# Shaping a minibinder for a Devosia VapC ribonuclease

A tryptophan sits between a histidine and an arginine on one helix of the target, a VapC toxin family PIN domain ribonuclease from Devosia. The surface around it is the site for a 66-residue helical minibinder.

Target sequence: MILADTSAWINHWRTPNLRFARMLANQQIVMHPFVVGELATGSLKERHKTLLGLRRMYTLRPVAHDDVLDLMEARGLFSRGVGYMDLHLLAAALANPPVRIMTDDRRFGLVVGEFGLLA

Starting binder: MLTPYQDAIRILRYALQWAEGSDAPTIRKAREILRRAEETGDPAVVTEEQLEEAIKETMRSLRDDN

Here is the predicted structure of the unmutated complex.
């Protein structure tokens, strides 16, 4: 099971590839509510239908805000060029083994890789 | 289980669910490609390459970039 972040979704929509399309059709991609939220701020051609599709995916439960902050402090994840939303995704994957993270963001990829979760 | 050809048909069908209700020319073409492939099952009528291209075009159509 793979959690794709916002950058991964945008990249595969911009530069379509069959690997991602196959994974999606095989229900190997899990969702996070914050990824839906970030994609929803963009321009979607079939907006209503696309958002319905995203909301129908198997969706990880967000980790509590304070637990994400605790993770950040305990593992030194500040000043690394990753955002609060990125850390929510990391926390959700950590809470749901064996979920791995797919991202096209270099800095977030390095952090995810340190936890052995990079897809 | 599925051959690569049958798997491509399945993937195209799934991708087109995301574009349900679209009347865009690229989506109409992709629907026709799917219909012919499902009716015949014959790679001489609809090639695997045509299925793959239709999948990519359908995925691209979900983003407003034109």
């Amino acid at each position: 099971m793979i959690l794709a972040d916002t950058s991964a979704w945008i990249n595969h929509w911009r530069t379509p590839n069959l690997r991602f399309a196959r994974m999606l059709a095989n229900q190997q991609i899990v969702m996070h509510p914050f990824v839906v939220g970030e994609l929803a701020t963009g321009s979607l051609k079939e907006r209503h239908k696309t958002l319905l599709g995203l909301r129908r995916m198997y969706t990880l439960r967000p980790v509590a805000h304070d637990d994400v902050l605790d993770l950040m402090e305990a593992r030194g994840l500040f000043s690394r060029g990753v955002g609060y939303m990125d850390l929510h995704l990391l926390a959700a994957a950590l809470a749901n083994p064996p979920v791995r993270i797919m991202t096209d963001d270099r800095r977030f990829g390095l952090v995810v890789g340190e936890f052995g979760l990079l897809a | 289980m599925l051959t690569p050809y049958q798997d491509a048909i399945r993937i195209l069908r799934y991708a087109l669910q995301w574009a349900e209700g679209s009347d865009a020319p690229t989506i109409r073409k992709a629907r026709e490609i799917l219909r012919r492939a499902e009716e015949t099952g014959d790679p001489a009528v609809v090639t695997e390459e045509q299925l793959e291209e239709a999948i990519k075009e359908t995925m691209r159509s979900l983003r407003d970039d034109n």

All structures and effects on binding here are computed predictions, not measurements. Each mutant carries swaps in the binder and is compared with the parent, the best design so far.

## Helix 3 and its partner, helix 1

Q: Met59, on binder helix 3, rests on target Pro16. What does Met59Tyr do?

A: The calculation strongly favors it, and this mutant becomes the parent. Tyr59 keeps target Pro16 and adds His12, Ala21 and Leu24, so in this setting the ring probably fills the patch better than methionine.

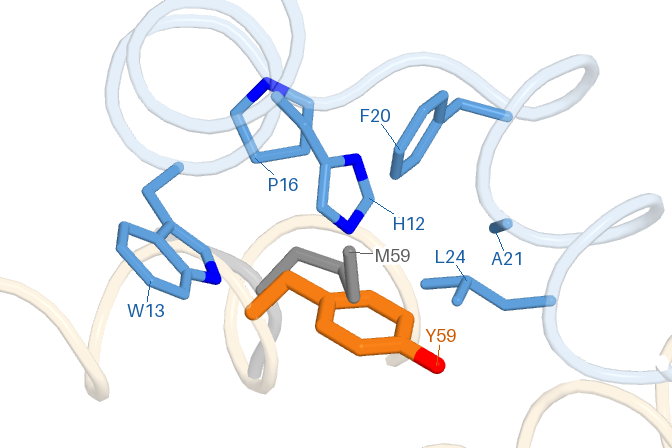
Met59Tyr, with the old side chain gray, the new one orange, and target residues including His12, Pro16, Ala21 and Leu24 blue. Dashes in these pictures mark polar contacts in a single prediction; the text counts only contacts that most of the models share.

Q: Binder Arg10, on helix 1, hydrogen-bonds to target Asn26 and the Ala25 backbone. What if Arg10Tyr joins Tyr59Thr, which replaces the ring on target Pro16?

A: The pair is strongly disfavored, and no reliable binding pose emerges. Lost hydrogen bonds, lost packing or both could be responsible.

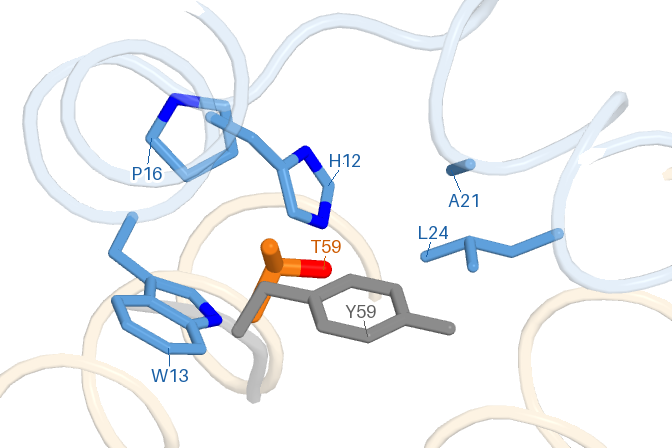
Tyr59Thr laid onto the parent's pose, near target His12, Pro16 and Leu24.

## The tail and helix 1

Q: Binder Leu62 shares a backbone hydrogen bond with target Lys45, and Asp64, in the binder's tail, touches target Ser43. How do Leu62Met and Asp64Leu fare?

A: The calculation is indifferent, so the parent stays. Met62 keeps the bond and reaches target Thr50, while Leu64 lies against target Lys45. A backbone bond can plausibly accommodate different side chains.

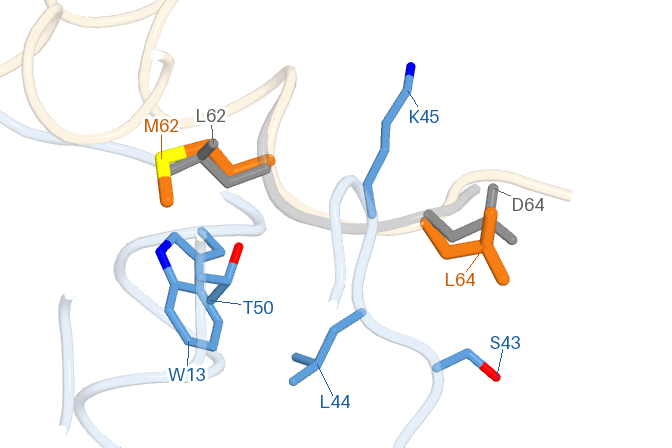
Leu62Met and Asp64Leu beside target Ser43, Lys45 and Thr50.

Q: Binder Asp7 forms a salt bridge with target Arg22. What about Asp7Glu, together with Asp64Glu next to target Ser43?

A: Little changes. Glu7 only grazes target Arg22 and Asn26, and Glu64 stays on Ser43, suggesting that the bridge is dispensable.

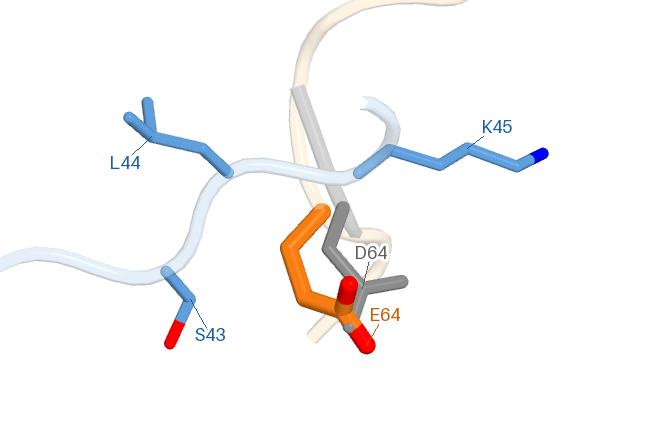
Asp64Glu with target Ser43, Leu44 and Lys45.

Q: Binder Tyr14 covers target Leu24 and Ala25 and hydrogen-bonds to the Leu24 backbone; binder Arg63 leans on target Trp13. What follows from Tyr14Gln and Arg63Glu?

A: This mutant is disfavored. Glu63 gains a salt bridge with target Arg14, but Gln14 retains only Ala25, and binder Trp18 leaves target Met57. The losses on helix 1 may outweigh the new charge pair.

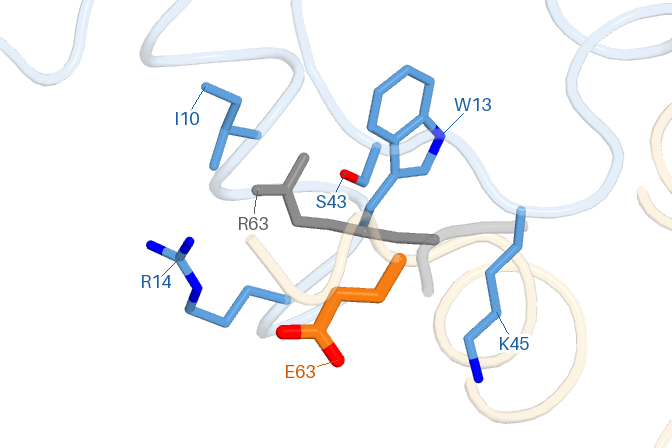
Arg63Glu near target Trp13 and Arg14.

Q: What if Tyr14Met replaces that ring on target Leu24 and Ala25, while Asp64Trp replaces the aspartate on target Ser43?

A: The calculation disfavors the combination. Trp64 spreads over target Ile10, Trp13, Leu39, Gly42 and Leu44, bonding to the Leu39 backbone. However, Met14 holds only Ala25, and binder Leu62 loses its bond to target Lys45. The added tail contacts apparently cannot compensate.

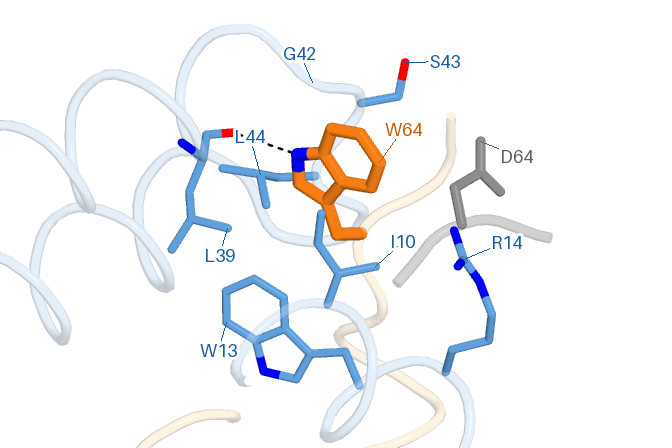
Asp64Trp, with the parent laid onto the new pose, among target Ile10, Trp13, Leu39 and Leu44.

Q: How do Asp7Gln and Leu62Val fare, at the salt bridge to target Arg22 and the backbone bond to target Lys45?

A: They are disfavored. Gln7 scarcely reaches Arg22, while Val62 keeps the bond and meets target Trp13. The cost may lie in the missing charge or in valine's poor fit to helices.

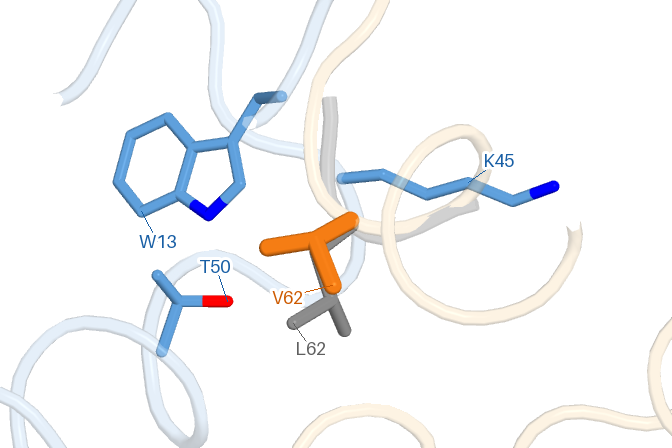
Leu62Val with target Trp13, Lys45 and Thr50.

Q: Binder Asp64 touches target Ser43, whereas binder Asn66 has no regular partner. What comes of Asp64Leu and Asn66Asp?

A: Neither mutant nor parent is favored. Leu64 brushes target Trp13 and Lys45, Asp66 brushes Lys45, and binder Leu62 picks up target Glu46. The tail contacts seem too light to matter.

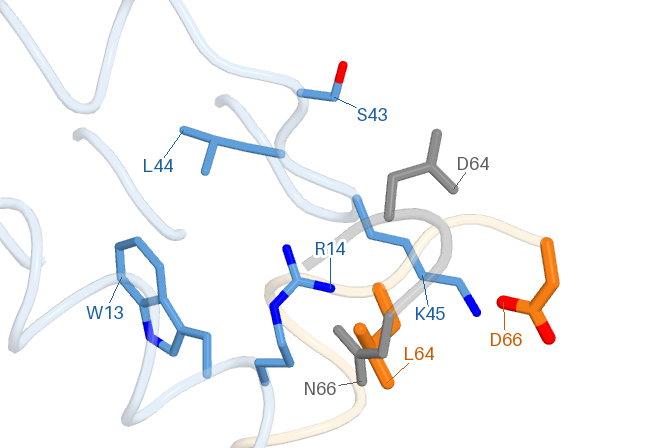
Asp64Leu and Asn66Asp near target Trp13, Ser43 and Lys45.

Q: Binder Asp7 and Arg10 make polar links to target Arg22, Ala25 and Asn26. What happens with Asp7Asn and Arg10Gly?

A: The calculation strongly disfavors them and cannot place the binder with confidence. Glycine removes arginine's hydrogen-bonding group and may loosen helix 1, though the accompanying loss of negative charge could contribute.

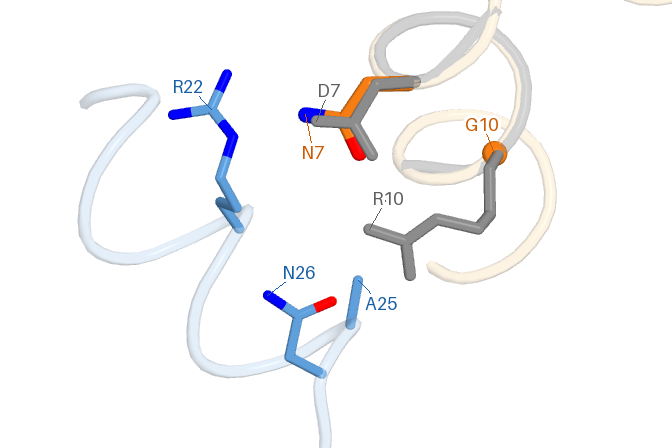
Asp7Asn and Arg10Gly laid onto the parent's pose, opposite target Arg22, Ala25 and Asn26.

Q: Binder Asp65 makes no lasting contact with the target. Does Asp65Gly matter?

A: The result is neutral. Glycine finds no partner either, and binder Trp18 slips off target Met57 without evident cost.

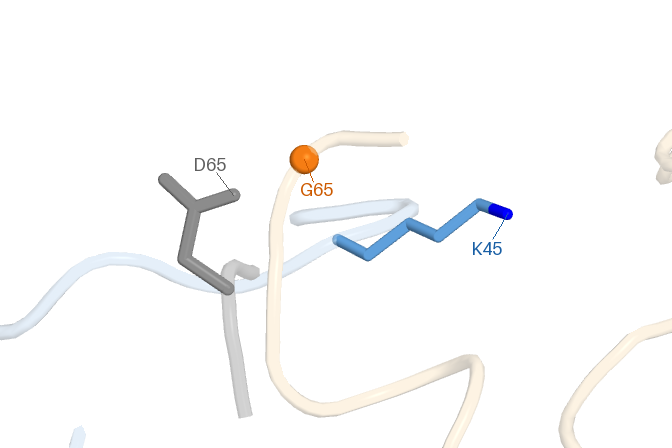
Asp65Gly near target Lys45, with the parent laid onto the new pose.

## The end of helix 1 and the face of helix 3

Q: Binder Trp18 nestles among target Trp9, Gly53, Leu54 and Met57, and Gly21, in the following loop, skims target Lys49. What do Trp18Ile and Gly21Ala do?

A: They are heavily disfavored, leaving the pose uncertain. Isoleucine probably cannot span the nonpolar surface that tryptophan covers, although the loop swap may also hurt.

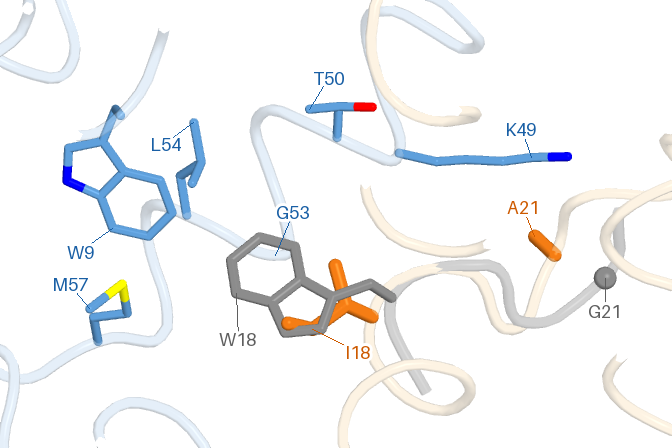
Trp18Ile and Gly21Ala with target Trp9, Lys49, Gly53, Leu54 and Met57.

Q: Binder Lys56 lies across target Pro16 and Leu18. What about Lys56Arg, with Asp64Asn at target Ser43?

A: The calculation rates this about level with the parent. Asn64 bonds to the Ser43 backbone and touches target Leu44, but Arg56 loses Leu18. Binder Trp18 leaves target Met57, and the backbone bond to target Lys45 disappears, so gains and losses may cancel.

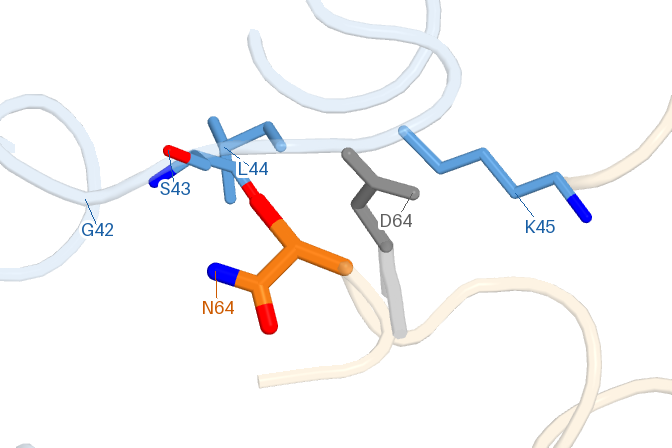
Asp64Asn beside target Ser43 and Leu44.

Q: Binder Ala19, on helix 1, has no stable contact, and binder Leu62 bonds to the target Lys45 backbone. How do Ala19Met and Leu62Met fare?

A: They are favored, and both carry forward. Met19 reaches target Glu46 and Lys49, while Met62 adds target Trp13. Binder Ser22, Arg63 and Asp64 gain, respectively, target Lys49, Ile10 and a backbone bond with Ser43. Methionine plausibly suits the carbon stems of charged side chains, but neither swap is tested alone.

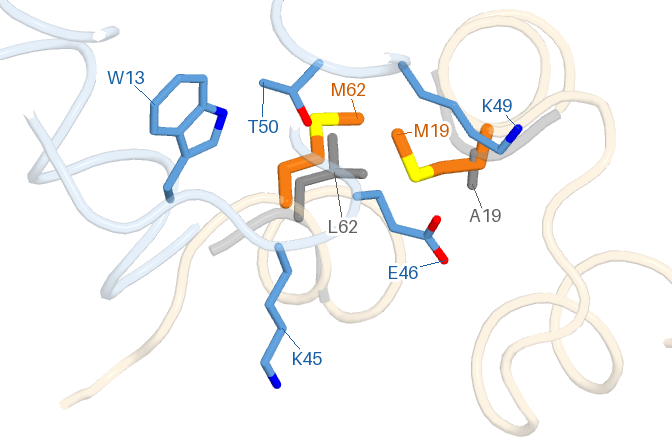
Ala19Met and Leu62Met with target Trp13, Lys45, Glu46 and Lys49.

Q: What of Gly21Ala, where the binder skims target Lys49, plus Lys56Ala, where it covers target Pro16 and Leu18?

A: The calculation disfavors this mutant. Ala21 still skims Lys49, and Ala56 keeps only Pro16. Binder Ile11 replaces Ile55 on target Leu18 and binder Met62 gains target Thr50, but binder Arg10 loses its bond to target Ala25. Either swap might shift how the helices sit.

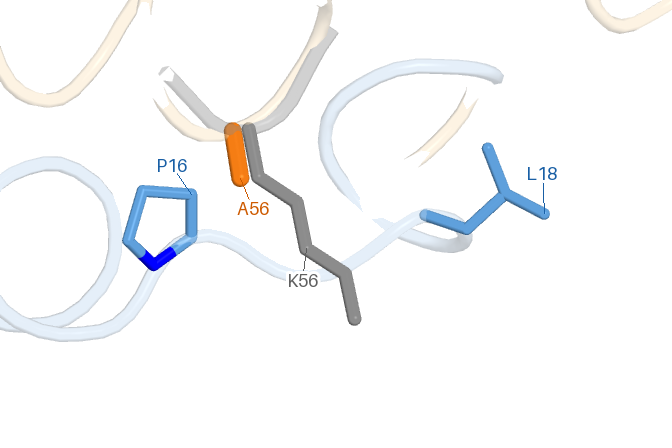
Lys56Ala opposite target Pro16 and Leu18.

Q: With binder Gly21 near target Lys49 and Tyr59 on the patch around target Pro16, what do Gly21Trp and Tyr59Leu bring?

A: The mutant is strongly disfavored and has no dependable pose. The loop may need glycine's flexibility, leucine may fit the patch poorly, or both.

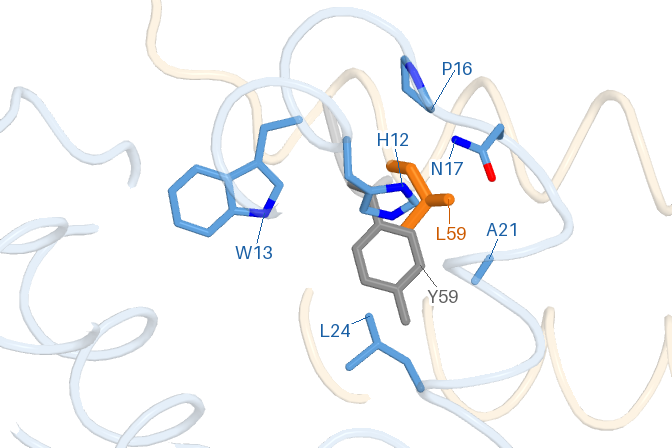
Tyr59Leu among target His12, Pro16, Ala21 and Leu24.

## Around target Trp13, Leu18 and Ser43

Q: Binder Ala8 lacks a steady partner, while binder Arg63 touches target Ile10 and Trp13, close to the like charge of Arg14. What happens with Ala8Leu and Arg63Tyr?

A: The calculation favors the pair, giving a new parent. Leu8 meets target Leu18 as binder Lys56 leaves it. Tyr63 contacts target Ile10, Trp13, Arg14 and Ser43, and binder Asp65 now forms a salt bridge with Arg14. Added nonpolar packing and relief of charge repulsion may both help.

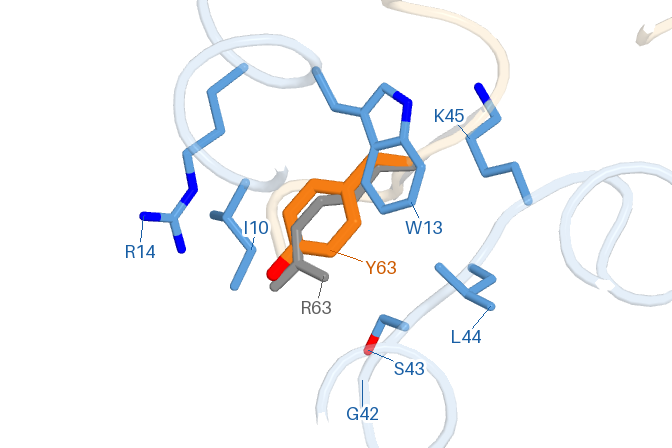
Arg63Tyr with target Ile10, Trp13, Arg14 and Ser43.

Q: Binder Glu52 rests on target Leu18. What if Glu52Leu accompanies Tyr63Trp, at the ring beside target Trp13 and Arg14?

A: No preference emerges. Leu52 stays on Leu18, and Trp63 trades target Arg14 for Gly42 and Leu44, suggesting room for either aromatic side chain.

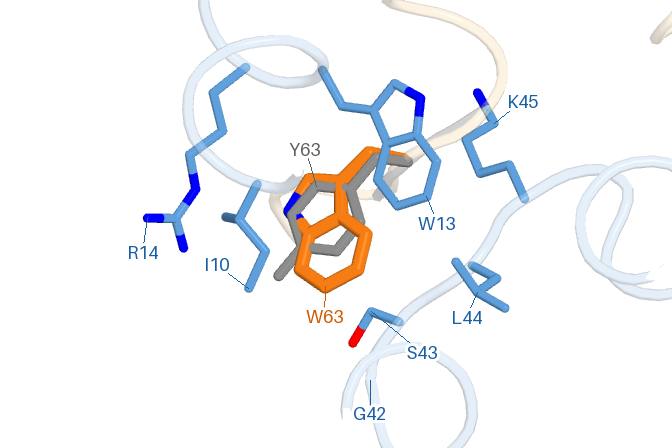
Tyr63Trp near target Trp13, Arg14, Gly42 and Leu44.

Q: Binder Leu8 touches target Leu18, and Tyr59 now covers target His12, Trp13, Pro16, Ala21 and Leu24. How do Leu8Tyr and Tyr59Ala fare?

A: The calculation finds little difference, and the parent stays. Tyr8 remains on Leu18, while Ala59 keeps only His12 and Pro16. The contacts do not explain this tolerance; Tyr8 or the swaps already adopted may compensate.

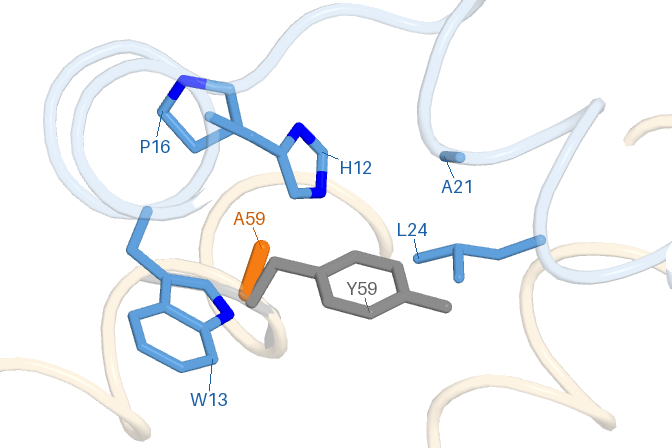
Tyr59Ala with target His12, Trp13, Pro16, Ala21 and Leu24.

Q: Binder Met19 lies on target Glu46 and Lys49, and binder Asp64 on target Ser43 and Lys45. What do Met19Phe and Asp64Glu do?

A: They are disfavored. Phe19 loses Lys49, while Glu64 preserves aspartate's contacts. Binder Tyr63 gains a hydrogen bond to target Arg14 but leaves Ser43. A rigid ring at position 19 may follow this surface less well than methionine.

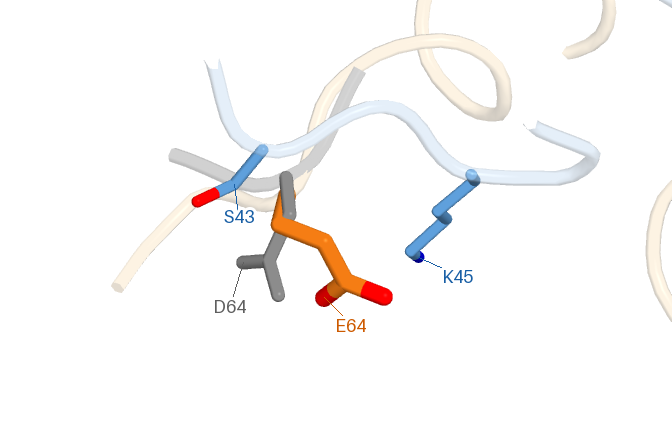
Asp64Glu beside target Ser43 and Lys45.

## The whole interface

The best design carries Ala8Leu, Ala19Met, Met59Tyr, Leu62Met and Arg63Tyr. The calculation strongly favors it over the start and predicts its interface with confidence.

Final binder: MLTPYQDLIRILRYALQWMEGSDAPTIRKAREILRRAEETGDPAVVTEEQLEEAIKETYRSMYDDN

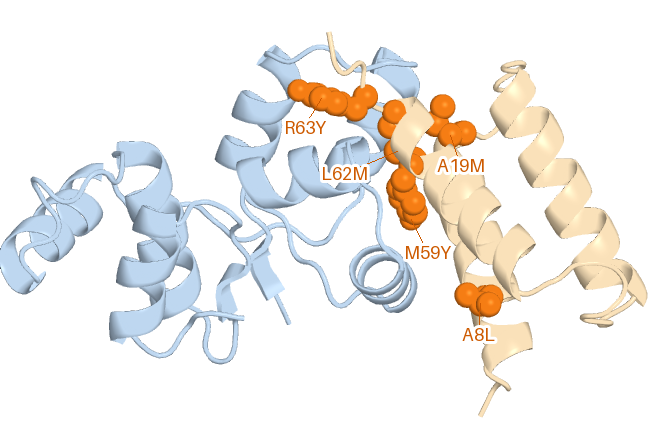
The final complex, with the target pale blue, the binder pale orange and the changed side chains as orange spheres.

On binder helix 1, the predictions favor Arg10 for hydrogen bonds to target Ala25 and Asn26, Tyr14 against target Leu24, and Trp18 in the nonpolar patch by target Trp9. They also favor a bulky residue at position 8 on target Leu18 and a flexible Met19 along target Glu46 and Lys49. All of this rests on paired swaps.

On helix 3 and the tail, they favor Tyr59 over target Pro16, Met62 with its backbone bond to target Lys45, and an uncharged aromatic at position 63 beside target Trp13 and Arg14. Only Tyr59 shows a predicted gain on its own, yet alanine is tolerated there in a later parent alongside Tyr8.

Mutants that replace binder Arg10, Tyr14, Trp18 or Gly21 are consistently disfavored, and none that alters position 64 improves predicted binding, even when it adds contacts.